A nanobody against an endospore appendage protein

The surface this nanobody covers is built mostly from beta strands, with charged, polar and hydrophobic side chains lying close together. It belongs to an endospore appendages core domain-containing protein from Legionellaceae. All structures here are computer models, and their effects on binding are predicted rather than measured.

Target sequence: MMKQLNILFLTISMLFTAHQAQAMNLDLAPKGDKVLTNNTMWTIHATCHIHASSAKKTIKIHGVKNNSQVNGKSLNAGQTTSMTVYAEKTVQVTAEPGAQVSIMNLSNEAVQAVCST

Starting nanobody: DVQLQASGGGSVQAGGSLRLSCVASQNIFEAVTMGWYRQVPGSQRERVALIFLSNPIYAGSVEGRFTISRDNAKNSIYLQMNNLKPEDSAVYYCRAQFIPPYWGQGTQVTVSS

Folding the sequences together gives this model.
Amino acid sequence: MMKQLNILFLTISMLFTAHQAQAMNLDLAPKGDKVLTNNTMWTIHATCHIHASSAKKTIKIHGVKNNSQVNGKSLNAGQTTSMTVYAEKTVQVTAEPGAQVSIMNLSNEAVQAVCST
Amino acid sequence: DVQLQASGGGSVQAGGSLRLSCVASQNIFEAVTMGWYRQVPGSQRERVALIFLSNPIYAGSVEGRFTISRDNAKNSIYLQMNNLKPEDSAVYYCRAQFIPPYWGQGTQVTVSS
Repeated sequence: MMKQLNILFLTISMLFTAHQAQAMNLDLAPKGDKVLTNNTMWTIHATCHIHASSAKKTIKIHGVKNNSQVNGKSLNAGQTTSMTVYAEKTVQVTAEPGAQVSIMNLSNEAVQAVCST
Repeated sequence: DVQLQASGGGSVQAGGSLRLSCVASQNIFEAVTMGWYRQVPGSQRERVALIFLSNPIYAGSVEGRFTISRDNAKNSIYLQMNNLKPEDSAVYYCRAQFIPPYWGQGTQVTVSS
């Protein structure tokens, strides 16, 4: 029974590892929330492939620290945006060093994203 | 570190009401999501109610009966529980979503039929 969420695992995936593409899995439970932070010293540019059912699902994202972009739309500290995800949608993400966002899955279904730089 | 202190649990008869409080040792306005979870022995903690900024989100089993509220000036969140049922009996934990999330120690709610 090894169900502990390993936050250190996420941090290791974000560590400075020059010259290698890195993939990150983001699992959002139904009505679940997460906080994500760019703990590196450089801007992250990532492409996230959404894995979800074909039903439209609403995700809210709130900028907590520094600046991020989602599909080219700025998400500065204090700003909130919503987006609709479904099926195999692709999302482009840019996150400055220290950028932090809070994400809320408003749907009753899980949403997974696999992000790579 | 943020410390969360949950209180307001107790024993009530079915149909009764309780109000839970959770006071944080530091400013909670930095936690975008706050919430209440509950746990019975032998089960995982389950989500009861979250508040995302000012927007409440409820588990289906408590919607219409429970109300979550947030007072950033008092560093507190609350859970008003009405029309309580025996299946609501559990230890209730408050949670602040930082990295890692912070949990209170819990407060026991017991609803007798």

Residues are numbered sequentially along each chain, not by an antibody scheme. Every replacement is in the nanobody, and each mutant is built on and compared with the current lead, initially the starting design.

What does L50I/F52W/L53Y do? In CDR2, Leu50 grazes target Lys31, Asp33 and Met104, Phe52 rests on target Lys60, Ser102 and Met104, and Leu53 meets target His62.

Prediction: The modelled interface deteriorates, and the starting design stays. The mutant cannot be placed reliably, so no contacts identify the cause.

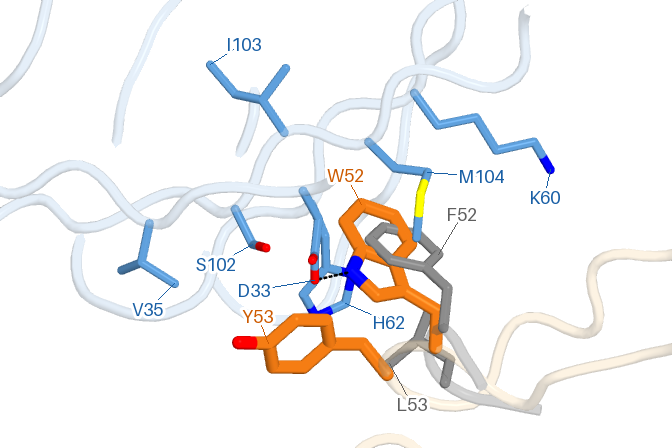
F52W and L53Y near target Lys60, His62 and Met104, with old side chains gray, new ones orange and target residues blue. In every panel, a dashed line is a polar contact in that particular model; the text follows the consensus of the predictions, so the two can differ.

How does N55T/I99V fare? Asn55 in CDR2 brushes target Lys60, and Ile99 in CDR3 lies against target Val35.

Prediction: Predicted affinity increases, making this the current lead. Thr55 hydrogen-bonds to Lys60, while the smaller Val99 still reaches Val35. The new bond may help, though neither replacement is tested alone.

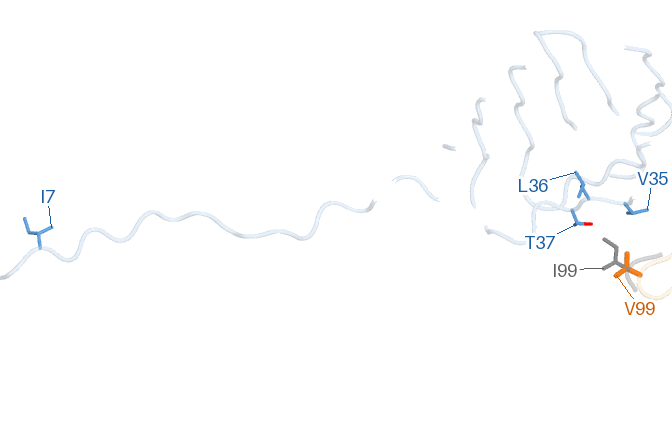
I99V beside target Val35, Leu36 and Thr37.

What follows from F52L/L53R/T55P? Phe52 now spans target Lys60, His62, Ser102, Ile103 and Met104. Leu53 touches His62, and Thr55 bonds to Lys60.

Prediction: The modelled interaction gets much weaker, with no dependable binding position. Losing an aromatic ring, adding positive charge near Lys60 and removing the threonine hydroxyl could each contribute.

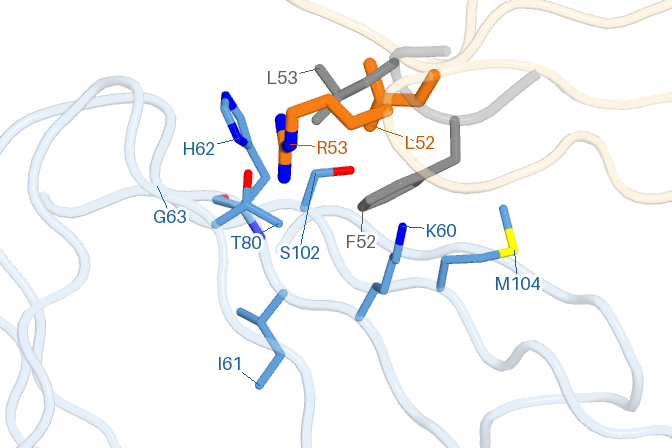
F52L and L53R laid onto the earlier design's pose, near target Lys60, His62 and Met104.

What about L50M/I57V/R95D? Leu50 skims the target, Ile57 in CDR2 contacts target Lys31, Met104 and Leu106, and Arg95 in CDR3 forms a salt bridge with target Asp33.

Prediction: Predicted affinity is far lower, and the placement is uncertain. Charge reversal is a plausible cause, since Asp95 would face another carboxylate.

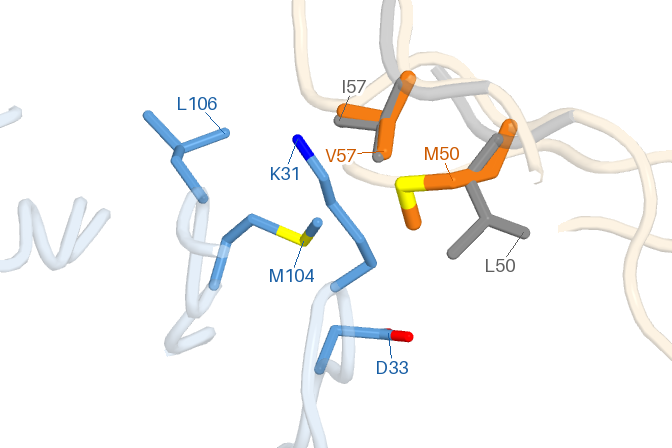
I57V and L50M near target Lys31, Asp33, Met104 and Leu106.

What does L50D do alone? Leu50 lies just within reach of target Lys31, Asp33 and Met104.

Prediction: This replacement is predicted to weaken binding, and no reliable complex emerges. Aspartate could pair with Lys31, but repulsion from Asp33 or the cost of burying a charge probably matters more.

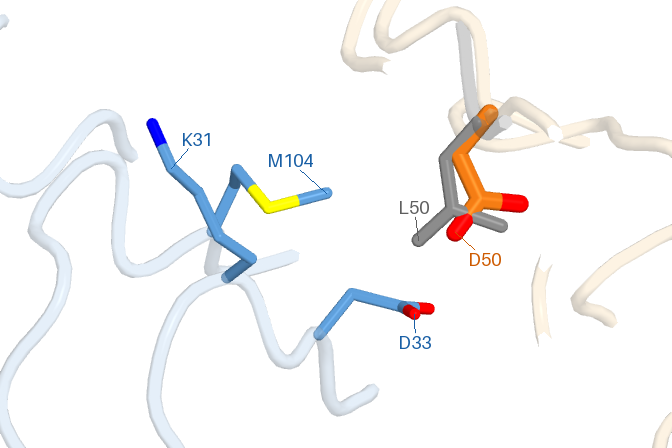
L50D near target Lys31, Asp33 and Met104.

How does F52W fare alone? Phe52 covers target Lys60, His62 and the stretch from Ser102 to Met104.

Prediction: The modelled interface improves, and the mutant becomes the current lead. Trp52 gives up Ile103 but reaches target Asp33 and Thr80 and hydrogen-bonds to Ser102. Its broad ring and NH donor seem to suit this partly polar patch.

Elsewhere, nanobody Thr33 bonds to target Asp33, and framework Arg47 to the backbone of target Lys31. The Arg95 salt bridge disappears, as do the contacts of Val32 with target His62 and Ile57 with target Leu106.

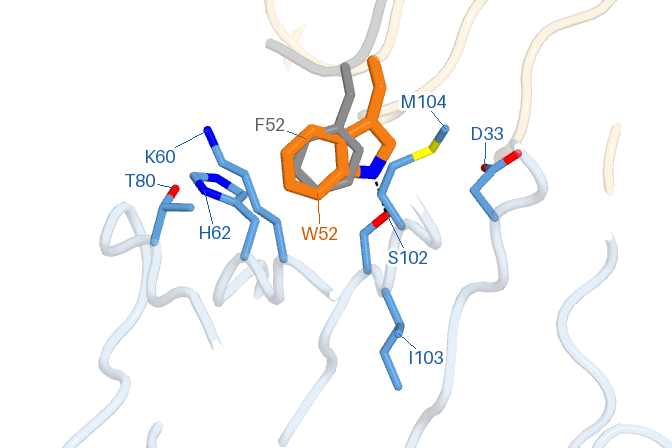
F52W among target Asp33, Lys60, His62, Thr80, Ser102 and Met104.

What is the effect of T33S? Thr33 in CDR1 presses against target Asp33 and hydrogen-bonds to it.

Prediction: Predicted affinity is higher, and Ser33 joins the current lead. It keeps the bond without the packing contact, so shedding a methyl group may ease crowding.

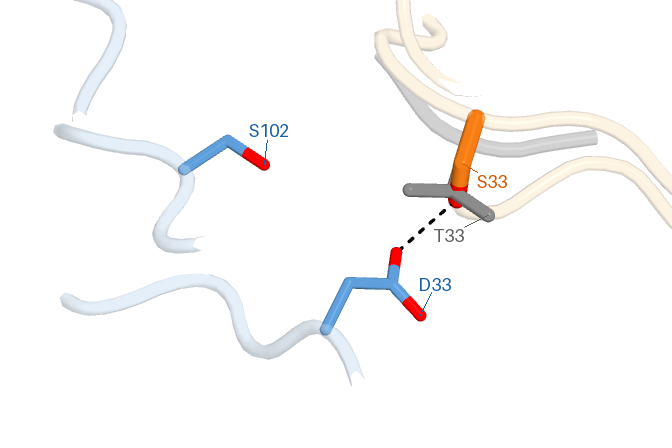
T33S beside target Asp33 and Ser102.

What does L50I do alone? Leu50 still makes only glancing contact with target Lys31, Asp33 and Met104.

Prediction: Predicted affinity is essentially unchanged, so Leu50 stays. Ile50 brushes Asp33 and Met104, while Ile57 loses its Met104 contact. A similar hydrophobic side chain appears acceptable here. This leaves L53Y as the main suspect in the first mutant, although the surrounding sequence has since changed.

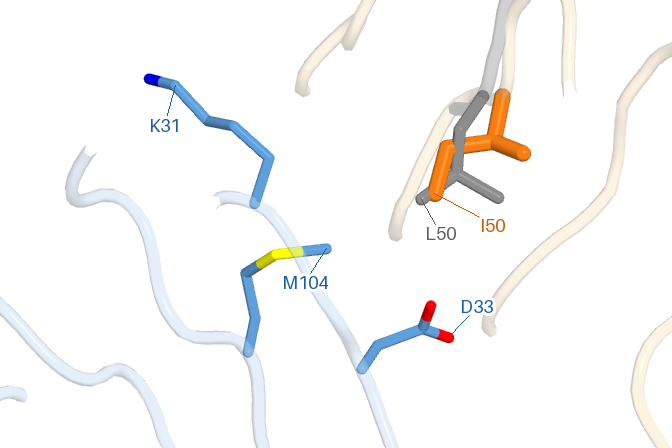
L50I near target Lys31, Asp33 and Met104.

How does L53E/I57V/V99W compare? Leu53 touches target His62, Ile57 meets target Lys31 and Met104, and Val99 rests on target Val35.

Prediction: The modelled interface deteriorates sharply. Yet Glu53 hydrogen-bonds to His62 and target Thr80, Val57 and Trp99 keep their partners, and the Arg95 salt bridge returns. The contacts do not explain the loss, though stripping water from glutamate may cost more than its bonds repay.

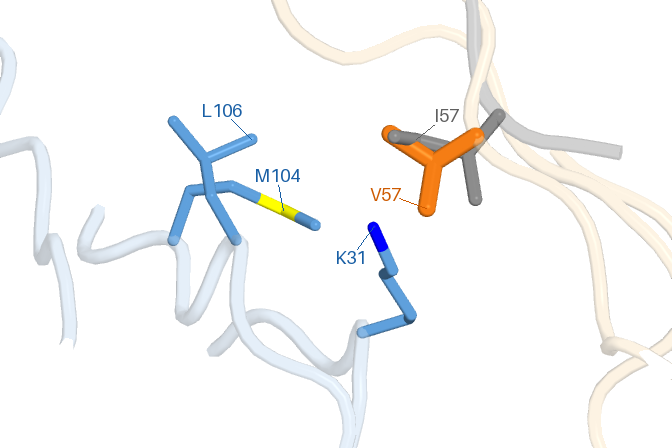
I57V near target Lys31, Met104 and Leu106.

What happens with S33F/V99I? Ser33 bonds to target Asp33, and Val99 contacts target Val35.

Prediction: Predicted affinity decreases greatly, and the mutant finds no convincing position. Ile99 was accommodated in the starting design, so suspicion falls on Phe33, which puts a bulky nonpolar ring beside a carboxylate.

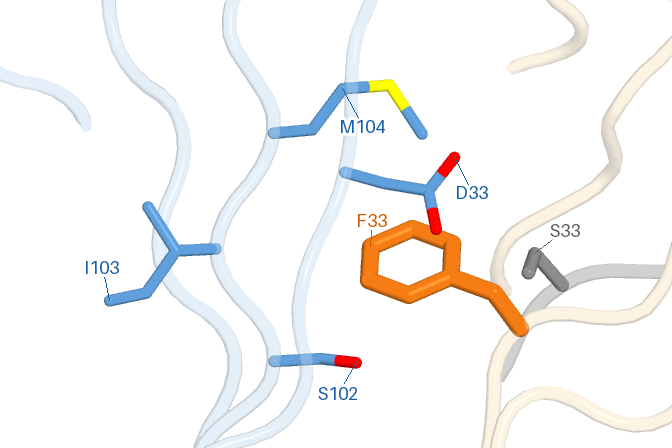
S33F near target Asp33, Ser102 and Met104.

What comes of F29S/L53V/F98L? Phe29 in CDR1 and Phe98 in CDR3 have no lasting target contact, while Leu53 lies against target His62.

Prediction: The combination is predicted to strengthen binding and becomes the current lead. Val53 retains His62, and Ser29 and Leu98 have no consistent partner. Val32 gains target Val64, while the Ser33 bond and Val99's contact with Val35 fade. The loops may settle differently, but no single replacement can be credited.

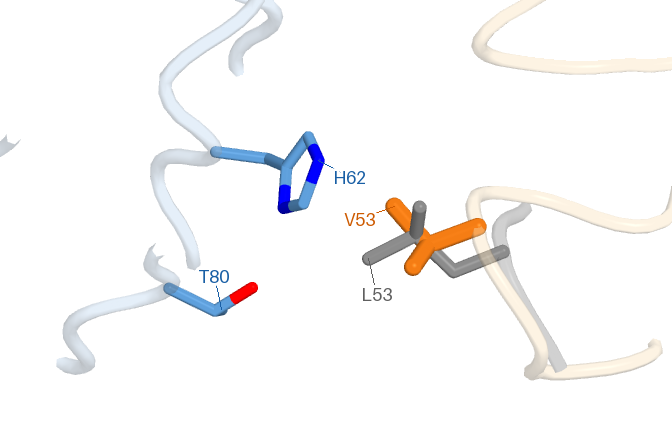
L53V beside target His62 and Thr80.

What does E30S/S54D/P100S do? Glu30 in CDR1, Ser54 in CDR2 and Pro100 in CDR3 all lack steady contact with the target.

Prediction: The modelled interaction gets stronger, and all three enter the current lead. The new residues have no steady partners either, but Val32 gains contact with target His62, and Trp52 with target Ile61 and Thr80. The effect is presumably indirect, perhaps through loop shape.

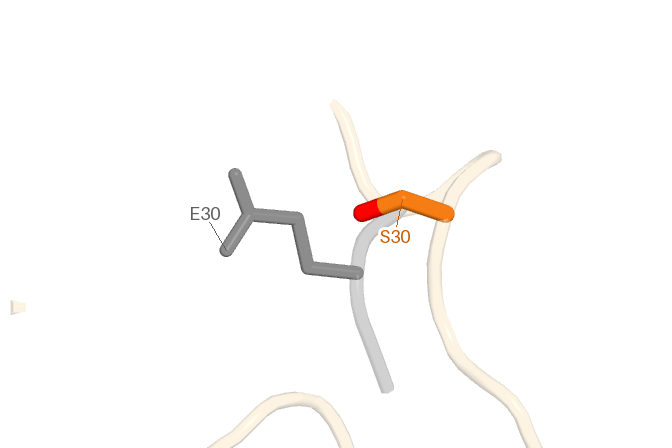
E30S, with no target residue close enough to be drawn.

How does V32K/T55I/L98N fare? Val32 in CDR1 nestles against target His62, Val64 and Ser102. Thr55 now only skims target Leu106, and Leu98 brushes target Val64 and Gln100.

Prediction: Predicted affinity is much lower. Lys32 keeps only His62, Ile55 meets target Lys60, and Asn98 grazes target Val35. Despite a restored Ser33 bond, Trp52 trades Ile61 and Thr80 for Ile103, and Gln97 leaves Val35. A long, charged residue probably fits poorly in Val32's niche.

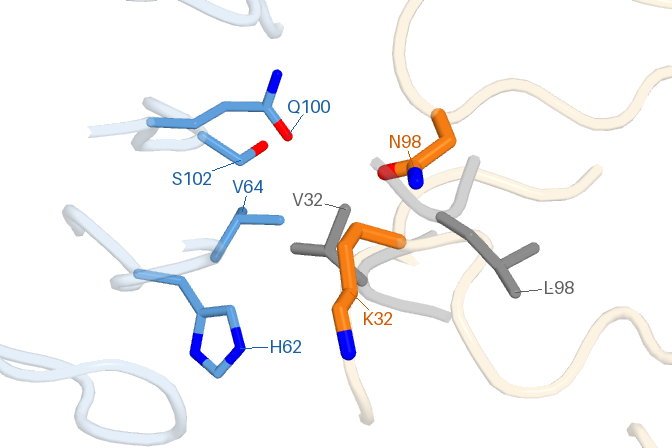
V32K and L98N near target His62, Val64, Gln100 and Ser102.

What about V53N/Q97W/V99N? Val53 touches target His62, and Gln97 in CDR3 touches target Val35. Val99 now lies against target Lys65, with a backbone hydrogen bond to target Gln100.

Prediction: The modelled interface deteriorates severely, leaving no trustworthy arrangement. Two hydrophobic contacts turn polar and a large ring enters CDR3, and any of these changes could be responsible.

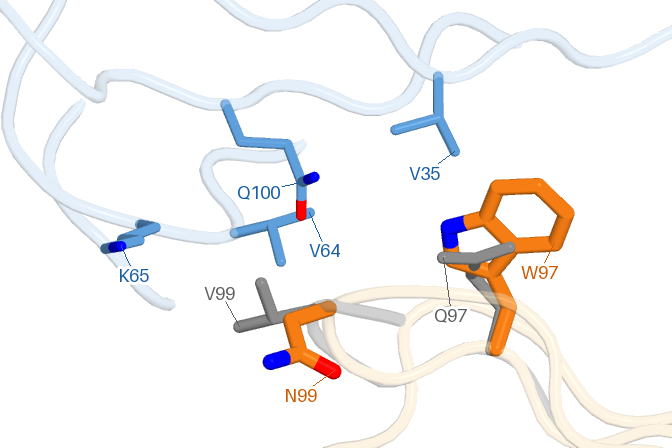
Q97W and V99N laid onto the earlier design's pose, near target Val35, Lys65 and Gln100.

What is the effect of S33N? Ser33 at this point only brushes target Asp33.

Prediction: This replacement is predicted to weaken binding greatly. Asn33 does hydrogen-bond to Asp33, but Trp52 loses target Ile61, and Val99 loses its backbone bond to target Gln100. The larger side chain may displace its neighbours, consistent with serine outperforming threonine.

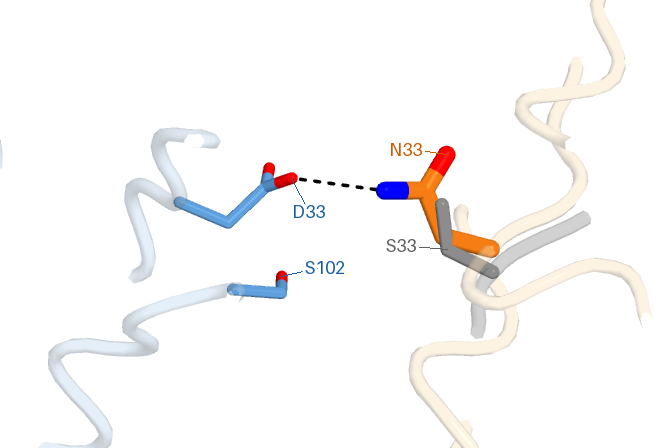
S33N beside target Asp33 and Ser102.

How does V32N compare? Val32 contacts target His62, Val64 and Ser102.

Prediction: Predicted affinity decreases steeply. Asn32 holds only Val64 and gains no hydrogen bond. As the lysine mutant also suggests, this niche seems to need a compact hydrophobic side chain.

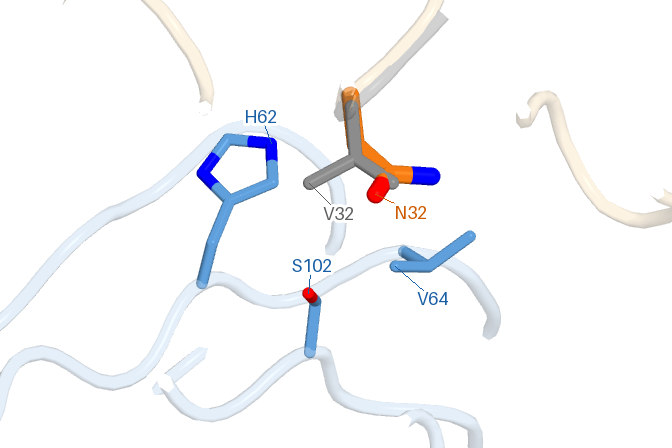
V32N near target His62, Val64 and Ser102.

What follows from Q97G? Gln97 rests against target Val35.

Prediction: The modelled interaction gets weaker. Gly97 has no lasting contact, and although Leu98 moves onto target Val35 and Ser102, Val32 loses Val64 and Ser102 and Val99's backbone bond breaks. Glutamine may both cover Val35 and steady CDR3.

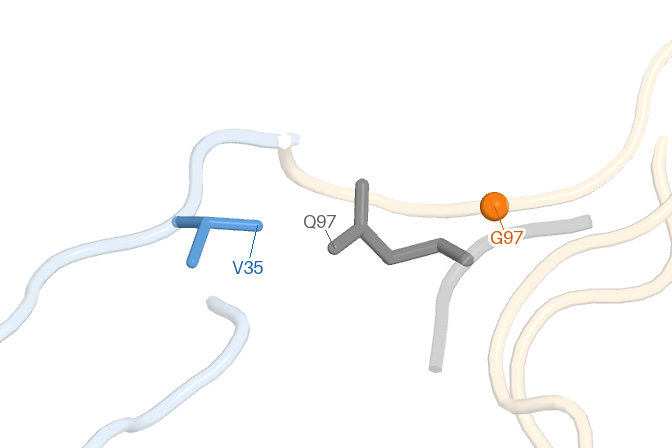
Q97G beside target Val35.

What does T55N/Q97R/V99M do? Thr55 skims target Leu106, Gln97 meets target Val35, and Val99 contacts target Lys65 while its backbone bonds to target Gln100.

Prediction: Predicted affinity is lower, so the current lead stays. Arg97 and Met99 preserve the old contacts, and Asn55 brushes target Lys60 and Leu106. These similar contacts leave the loss unexplained.

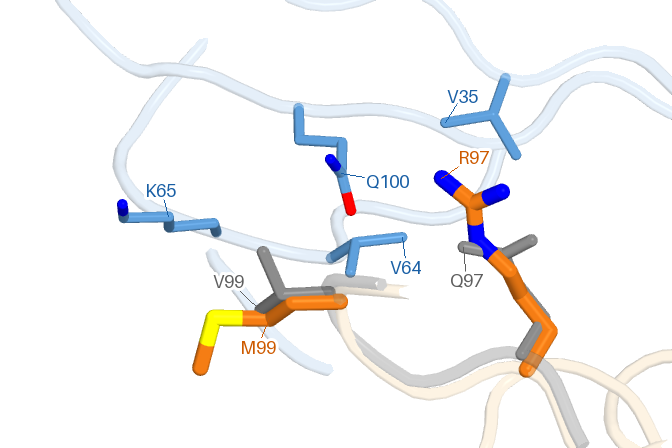
V99M and Q97R near target Val35, Lys65 and Gln100.

The best design overall carries F29S/E30S/T33S/F52W/L53V/S54D/N55T/F98L/I99V/P100S. Its interface is modelled with confidence, and its predicted affinity is far higher than that of the starting design.

Final nanobody: DVQLQASGGGSVQAGGSLRLSCVASQNISSAVSMGWYRQVPGSQRERVALIWVDTPIYAGSVEGRFTISRDNAKNSIYLQMNNLKPEDSAVYYCRAQLVSPYWGQGTQVTVSS

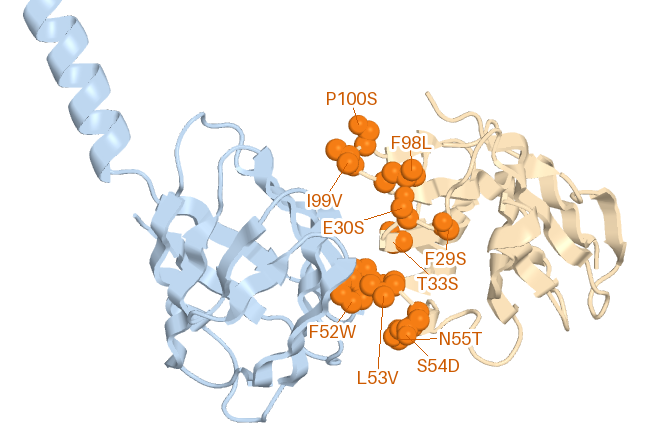
The whole final complex, with the target pale blue, the nanobody pale orange and side chains that differ from the start shown as orange spheres.

For this target, the predictions favor an interface centred on nanobody Trp52, which spreads over target Asp33, Lys60 to His62, Thr80 and Met104 and hydrogen-bonds to Ser102. Compact hydrophobic residues surround it: Val32 on target His62, Val64 and Ser102, Val53 on His62, and Ile57 on target Lys31 and Met104. Framework Arg47 supplies a salt bridge to target Asp33 and a bond to the Lys31 backbone. In CDR3, Gln97 covers target Val35, and Val99 meets target Lys65 while its backbone bonds to Gln100.

The predictions also favor a small serine at nanobody position 33 and leucine or isoleucine at 50. They argue against polar residues at 32, larger ones at 33, aspartate at 50 and glycine at 97. Acid at 95 and large or charged residues at 53 look unfavorable too, but only on evidence from combined replacements. An added hydrogen bond appears to be worth little when it disturbs the surrounding fit.